Biochemist: The target is toxin ParE1/3/4 from Burkholderiales: MAKKPILQRAKALEDIDESLGYYLQNASPRIAHAFIDALEKAYAHIGKHPLSGSLRYAYELNMPDLRTWPLKRFPHLIFYIETAEHIEIWRVLHQQRDIPSWMHSTT

The starting nanobody, numbered sequentially along its chain, is: QVQLVESGGGLVQVGGSLRLSCVVSGSTHNFWLIGWYRQAPGKRREMVADIFSNGYIYYAGSVKGRFTISRDNAKKTSYLQMNNVKPEDTGVYYCRLRSPVSYWGQGTQVTVSS

In silico complex, binder last:
């Protein structure tokens, strides 16, 4: 299947930089590399199969096309929207730290 | 299209110095990692040095204290300063950009002679 181009929004880039900083300061370069590897694999999957992401948060955020895809072996979710020409990565959030306070209600 | 071009390779005597450059061109807005790798004949490609977007730098044990990685964000260029080179430093040196997809340069040959 053809891969749709992926664009990263500024806030998603900030999210990723924050997570990399955390792992570099509190773990190891090996773990930071593994985080980047997980992102690369997740981006490849999303590009090939954009409809496979969960719509779990779409209703609560009033964003009907918003999908999430989890990072393998990391507690992060990638939030993305598919458009006609691109896939837009909106956020990369830690499930336990970021989602409850960021969303107000979680059903 | 993103392209990486290494330069600065060549012949260097044991104990000498050499500076490699990697120029990144094309459309890229951000990166998480620029790294240098090397491959000697008959061996696997190995990491030499990494520099992350937040400024963290890591070296392979075999080059720590002898090599220095740096970058100039305005010029989109990474440098690898190789000092006190040894015969085992001989190989093709590649730069790699991750954002998070990997881009590789074509490589530049470094040959250490006695």
């Amino acid at each position: 299947m053809a891969k749709k181009p992926i664009l990263q929004r500024a806030k998603a880039l900030e999210d990723i930089d924050e997570s990399l900083g955390y792992y570099l300061q509190n773990a190891s370069p090996r773990i930071a590399h593994a985080f980047i590897d997980a992102l690369e694999k997740a981006y490849a999957h999303i590009g090939k199969h954009p409809l496979s992401g969960s719509l779990r948060y779409a209703y609560e955020l009033n964003m009907p096309d918003l999908r999430t895809w989890p990072l393998k072996r990391f507690p992060h979710l990638i939030f993305y929207i598919e458009t006609a020409e691109h896939i837009e990565i909106w956020r990369v959030l830690h499930q336990q730290r970021d989602i409850p306070s960021w969303m107000h209600s979680t059903t | 299209q993103v392209q990486l071009v290494e330069s600065g390779g060549g012949l260097v005597q044991v104990g000498g110095s050499l500076r490699l450059s990697c120029v990144v061109s094309g459309s890229t807005h951000n990166f998480w990692l620029i790294g240098w790798y090397r491959q000697a004949p008959g061996k696997r490609r190995e990491m030499v040095a990494d520099i992350f977007s937040n400024g963290y730098i890591y070296y392979a044990g075999s080059v720590k204290g002898r090599f220095t990685i740096s970058r100039d964000n305005a010029k989109k260029t990474s440098y690898l300063q190789m000092n006190n080179v040894k015969p085992e430093d001989t190989g093709v040196y590649y730069c790699r950009l991750r954002s998070p997809v990997s881009y590789w340069g074509q490589g530049t040959q470094v040959t250490v002679s006695s």

Structural biologist: All structures and binding effects here are computed predictions, and none is a measurement.

Biochemist: The binder's His29, in CDR1, has no stable target contact. Would His29→Asn be predicted to bind less well than the parent, our starting design?

Structural biologist: No, about as well. Asparagine finds no steady partner either, so the parent stays.

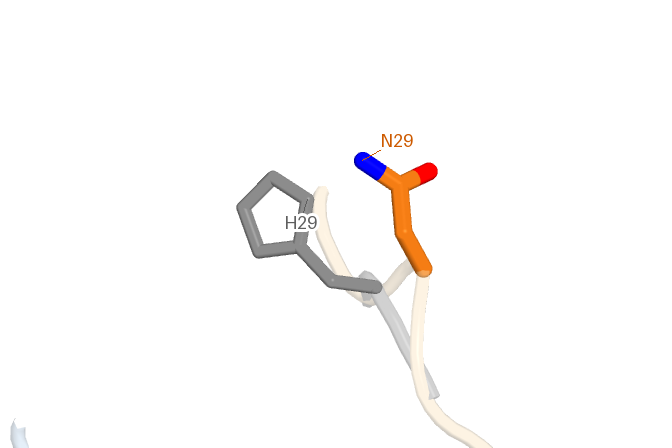
His29→Asn, with the old binder overlaid on the new pose, old side chain gray and new orange; target residues, blue in close-ups, are too distant to appear. Only one of the repeated predictions is pictured each time, with dashes for its possible hydrogen bonds; the text counts only contacts that most of the models share.

Biochemist: Asp50 in CDR2 hydrogen-bonds to the target's His33. How does predicted affinity change with Asp50→Met?

Structural biologist: It holds steady, and Asp50 stays. Methionine rests against His33, perhaps making up for the lost bond.

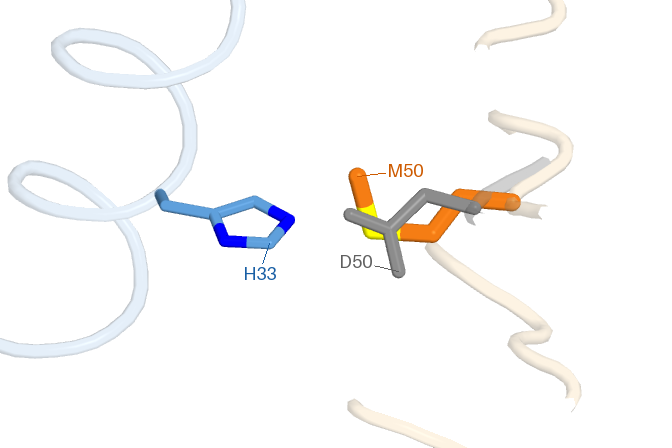
Asp50→Met beside target His33.

Biochemist: Arg98 in CDR3 lies against the target's Ile36 and forms salt bridges with Asp37 and Glu40. Does Arg98→Pro compromise predicted recognition?

Structural biologist: Yes, and no reliable pose emerges. Proline cannot pair with those acidic residues and may also distort the loop.

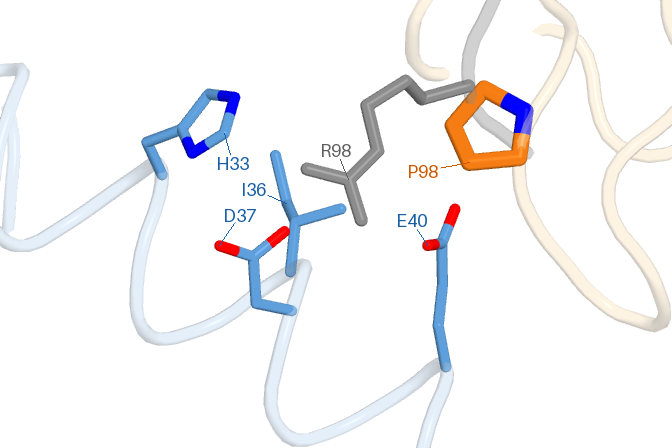
Arg98→Pro with target His33, Ile36, Asp37 and Glu40.

Biochemist: Take Leu33→Met, Tyr56→Ile, Arg98→Tyr and Ser102→Asn together. On the target, Leu33 touches His33 and Ile36, Tyr56 touches Leu24, Arg98 holds its salt bridges, and Ser102's backbone bonds to Glu40. Positive, negative or null for predicted affinity?

Structural biologist: Strongly negative, most likely, with no dependable pose. Losing Arg98's charge is a suspect, but no swap is isolated.

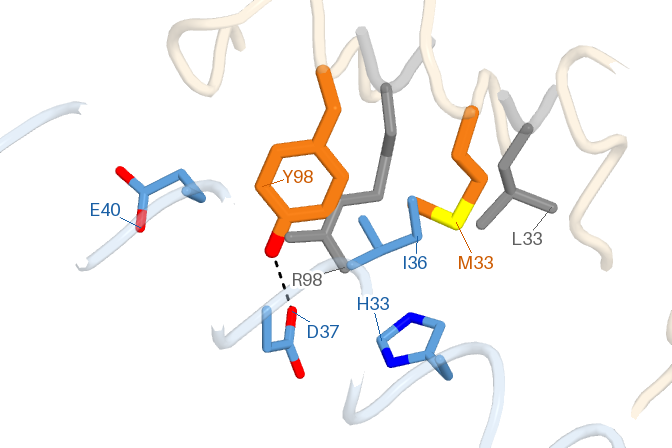
Arg98→Tyr and Leu33→Met with target His33, Ile36, Asp37 and Glu40.

Biochemist: Val101 in CDR3 only grazes the target's Glu40. Would Val101→Lys be expected to bind less well?

Structural biologist: No, far better, and this candidate becomes the parent. Lysine still only grazes Glu40, so direct contacts don't explain the gain, though its charge may suit this acidic patch. The binder's Trp32 trades target Leu13 and Leu20 for Leu39, Tyr43 and a hydrogen bond to Gln8, while Pro100 leaves Leu39.

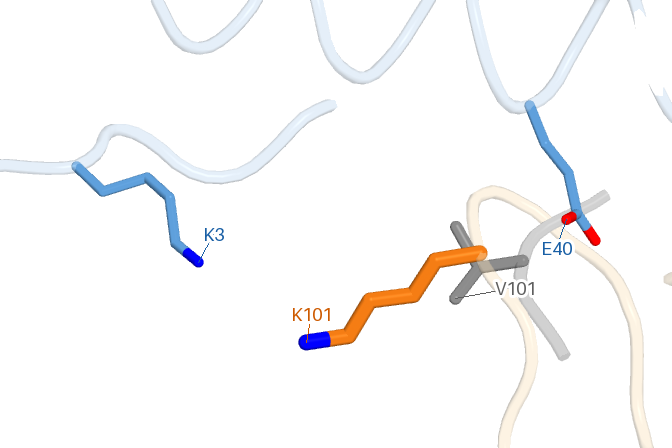
Val101→Lys with target Lys3 and Glu40.

Biochemist: Tyr58 in CDR2 sits against the target's Pro29. What does Tyr58→Phe do to predicted affinity?

Structural biologist: It changes little, so Tyr58 stays. Phenylalanine keeps the contact, suggesting the hydroxyl is dispensable.

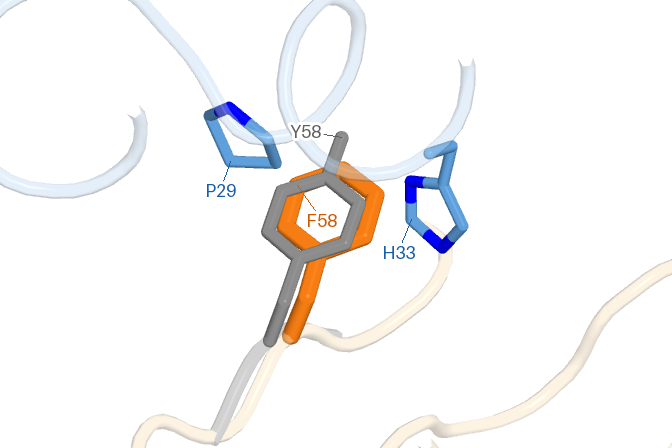
Tyr58→Phe with target Pro29 and His33.

Biochemist: Asn54 in CDR2 brushes the target's Asp17, Leu20, Gly21 and Leu24. Does Asn54→Leu compromise recognition in the prediction?

Structural biologist: Yes. Leucine settles against Asp17, plausibly a poor match of hydrocarbon and charge. Although contacts form elsewhere, the binder's Phe52 loses target His33 and Ile36, and Ser99 loses its bond to target Gln8.

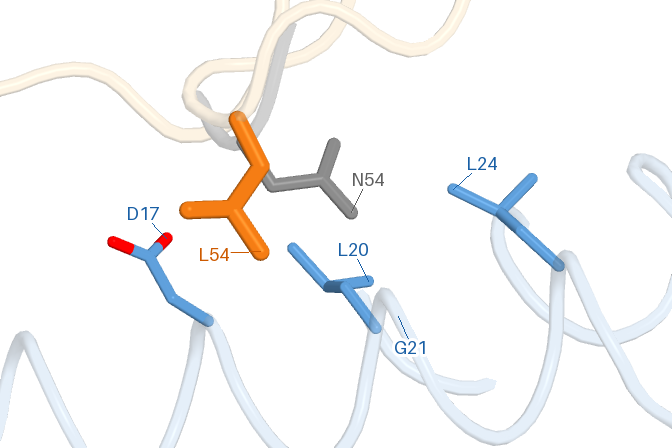
Asn54→Leu with target Asp17, Leu20, Gly21 and Leu24.

Biochemist: Arg98 still meets the target's Ile36, Asp37 and Glu40. How would you rate Arg98→Leu for predicted affinity?

Structural biologist: Very negative, most likely, and the pose becomes uncertain. Leucine lacks proline's backbone constraint, which points to the missing positive charge as the shared problem.

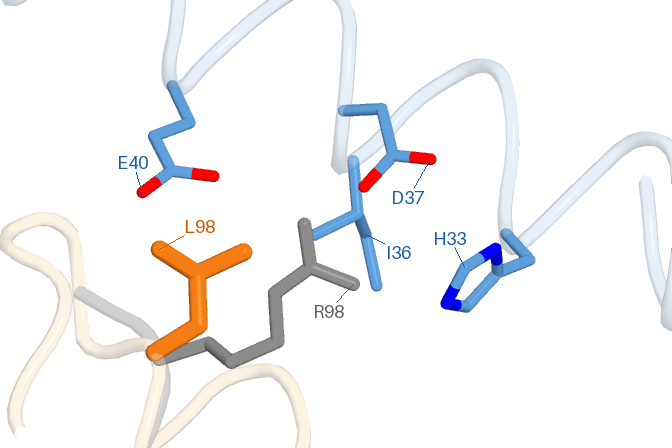
Arg98→Leu with target His33, Ile36, Asp37 and Glu40.

Biochemist: Trp32 in CDR1 bonds to the target's Gln8 and touches Ile16, Ile36, Leu39, Glu40 and Tyr43. Would Trp32→Leu weaken predicted binding?

Structural biologist: No, it comes out about level, and the parent stands. Leucine contacts target Ile16, Leu20 and Ile36, so a smaller hydrophobic group apparently suffices.

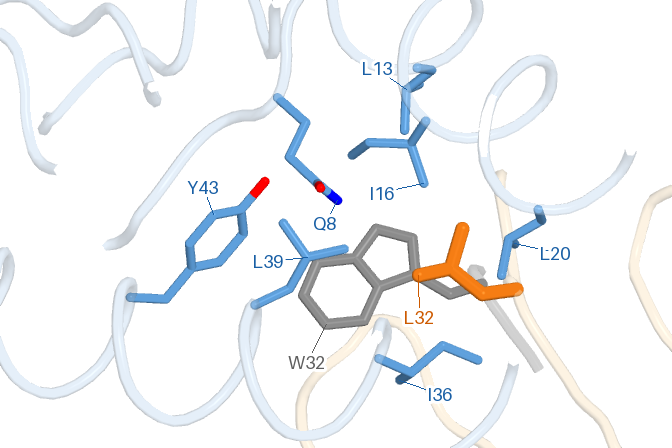
Trp32→Leu with target Gln8, Leu13, Ile16, Leu20, Ile36, Leu39 and Tyr43.

Biochemist: Consider Asp50→Thr, Phe52→Val, Arg98→Tyr and Pro100→Trp. On the target, Asp50 bonds to His33, Phe52 covers Leu20, Leu24, Ala32, His33 and Ile36, Arg98 pairs with Asp37 and Glu40, and Pro100 touches Tyr43. What happens to predicted affinity?

Structural biologist: It falls sharply, and the binder shifts position. Thr50 just skims target Leu24, Val52 moves to Asp17 and Leu20, and Trp100 meets Gln8 and Tyr43. Tyr98 contacts His33 and Ile36 without salt bridges. Lost charge and lost ring packing could both contribute.

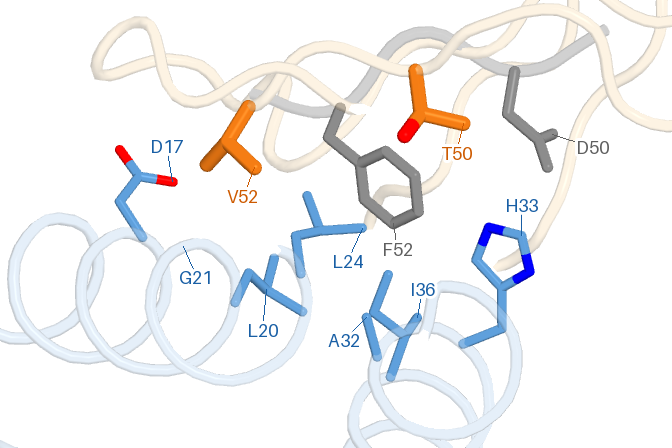
Phe52→Val and Asp50→Thr with target Asp17, Leu20, Gly21, Leu24, Ala32, His33 and Ile36.

Biochemist: Asn30 in CDR1 leans on the target's Leu13. Does Asn30→Asp compromise predicted recognition?

Structural biologist: No, it is essentially unaffected, and Asn30 stays. Aspartate, similar in shape, keeps that contact.

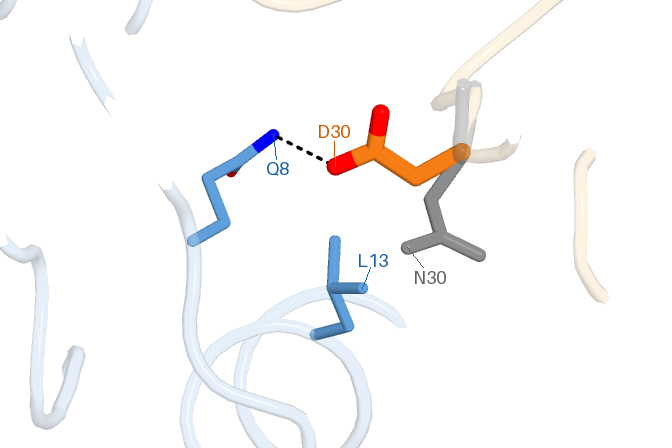
Asn30→Asp with target Gln8 and Leu13.

Biochemist: Pro100 in CDR3 rests on the target's Tyr43. How does Pro100→Ile rate for predicted affinity?

Structural biologist: Positive, most likely, giving a new parent. Isoleucine keeps Tyr43 and reaches target Ile6, probably burying more hydrophobic surface. Arg98 also gains a hydrogen bond to target His33, though Phe52 loses touch with that histidine.

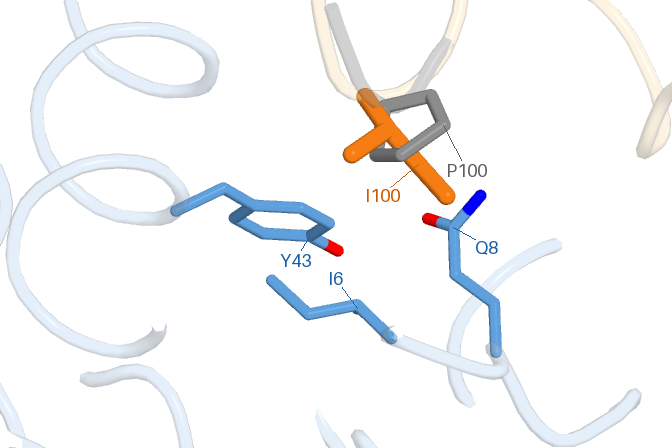
Pro100→Ile with target Ile6, Gln8 and Tyr43.

Biochemist: Now take Asn30→Arg, Trp32→Leu, Leu33→Ala and Ser102→Thr. On the target, Asn30 touches Leu13, Trp32 spans Gln8, Ile16 and the Ile36 to Tyr43 stretch, Leu33 touches Ile36, and Ser102 bonds to Glu40. Would this candidate be expected to bind less well?

Structural biologist: No, better, and it becomes the parent. Arg30 keeps Leu13 and adds a salt bridge to target Asp17. Leu32 meets Ile16 and Ile36, Ala33 makes only glancing contact, and Thr102 bonds to Glu40 through backbone and side chain. Target His33 gains contacts with Phe52, Arg96 and Arg98. The salt bridge may help, but the credit belongs to the set.

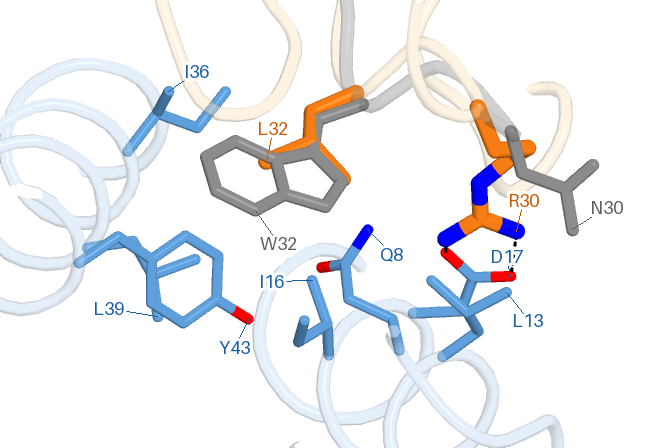
Trp32→Leu and Asn30→Arg with target Gln8, Leu13, Ile16, Asp17, Ile36, Leu39 and Tyr43.

Biochemist: Phe52 in CDR2 now covers the target's Leu24, Pro29, Ala32, His33 and Ile36. Describe the change in predicted affinity with Phe52→Leu.

Structural biologist: It falls. Leucine keeps only Leu24 and His33, and the binder's Tyr56 loses target Gln25. This broad patch seems to need a ring's bulk.

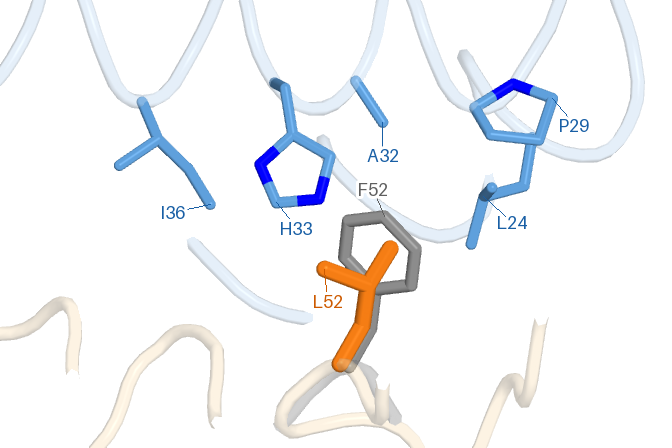
Phe52→Leu with target Leu24, Pro29, Ala32, His33 and Ile36.

Biochemist: Arg98 now bonds to the target's His33, besides meeting Ile36, Asp37 and Glu40. Does Arg98→Lys compromise predicted recognition?

Structural biologist: No, it is about the same, and arginine stays. Lysine loses the Glu40 salt bridge but keeps Asp37, His33 and Ile36, supporting the idea that a long, positive side chain is what matters.

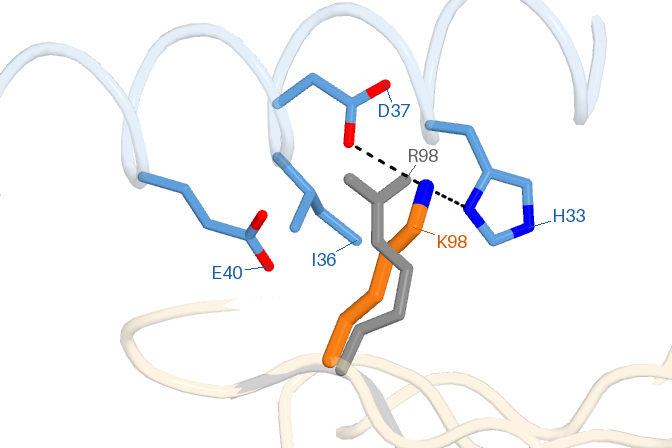
Arg98→Lys with target His33, Ile36, Asp37 and Glu40.

Biochemist: Phe52 still spans the target's patch from Leu24 to Ile36. Is Phe52→Tyr positive, negative or null for predicted affinity?

Structural biologist: Null, most likely, so the parent stands. Tyrosine contacts target Leu20, Leu24 and His33 and hydrogen-bonds to His33, perhaps offsetting lost packing. Tyr56 loses target Gln25 here too, so that loss alone is unlikely to explain leucine's result.

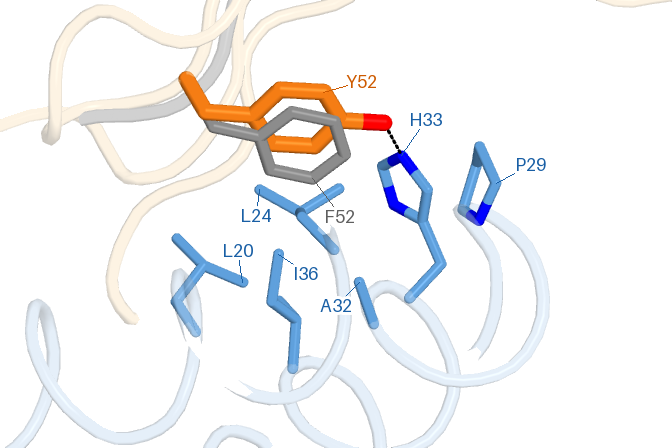
Phe52→Tyr with target Leu20, Leu24, Pro29, Ala32, His33 and Ile36.

Biochemist: Which design is best overall?

Structural biologist: The one carrying Asn30→Arg, Trp32→Leu, Leu33→Ala, Pro100→Ile, Val101→Lys and Ser102→Thr. It has a confidently modelled interface and is predicted to bind far better than the start: QVQLVESGGGLVQVGGSLRLSCVVSGSTHRFLAIGWYRQAPGKRREMVADIFSNGYIYYAGSVKGRFTISRDNAKKTSYLQMNNVKPEDTGVYYCRLRSIKTYWGQGTQVTVSS

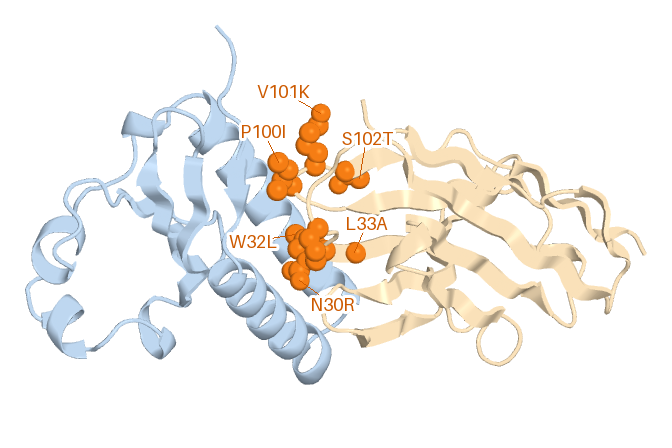
The final complex, target pale blue and binder pale orange, with side chains that differ from the start as orange spheres.

Biochemist: What does this target want from a binder?

Structural biologist: The predictions favor positive charge beside its acidic helical residues and hydrophobic packing between them. Binder position 98 needs arginine or lysine facing target Asp37 and Glu40. Lys101 brings a large predicted gain nearby, for uncertain reasons. Arg30 pairs with target Asp17 and Thr102 bonds to Glu40, though neither is assessed alone.

Position 52 prefers an aromatic ring against target Leu24 and His33. Position 100 favors isoleucine over proline against Ile6 and Tyr43, and position 32 accepts leucine or tryptophan against Ile16 and Ile36. Tyr56 and Tyr58 cover target Leu24 and Pro29, while positions 29, 50 and 58 tolerate the swaps tried.

The predictions argue against an uncharged residue at 98, a smaller aliphatic one at 52, and leucine at 54 beside the target's Asp17.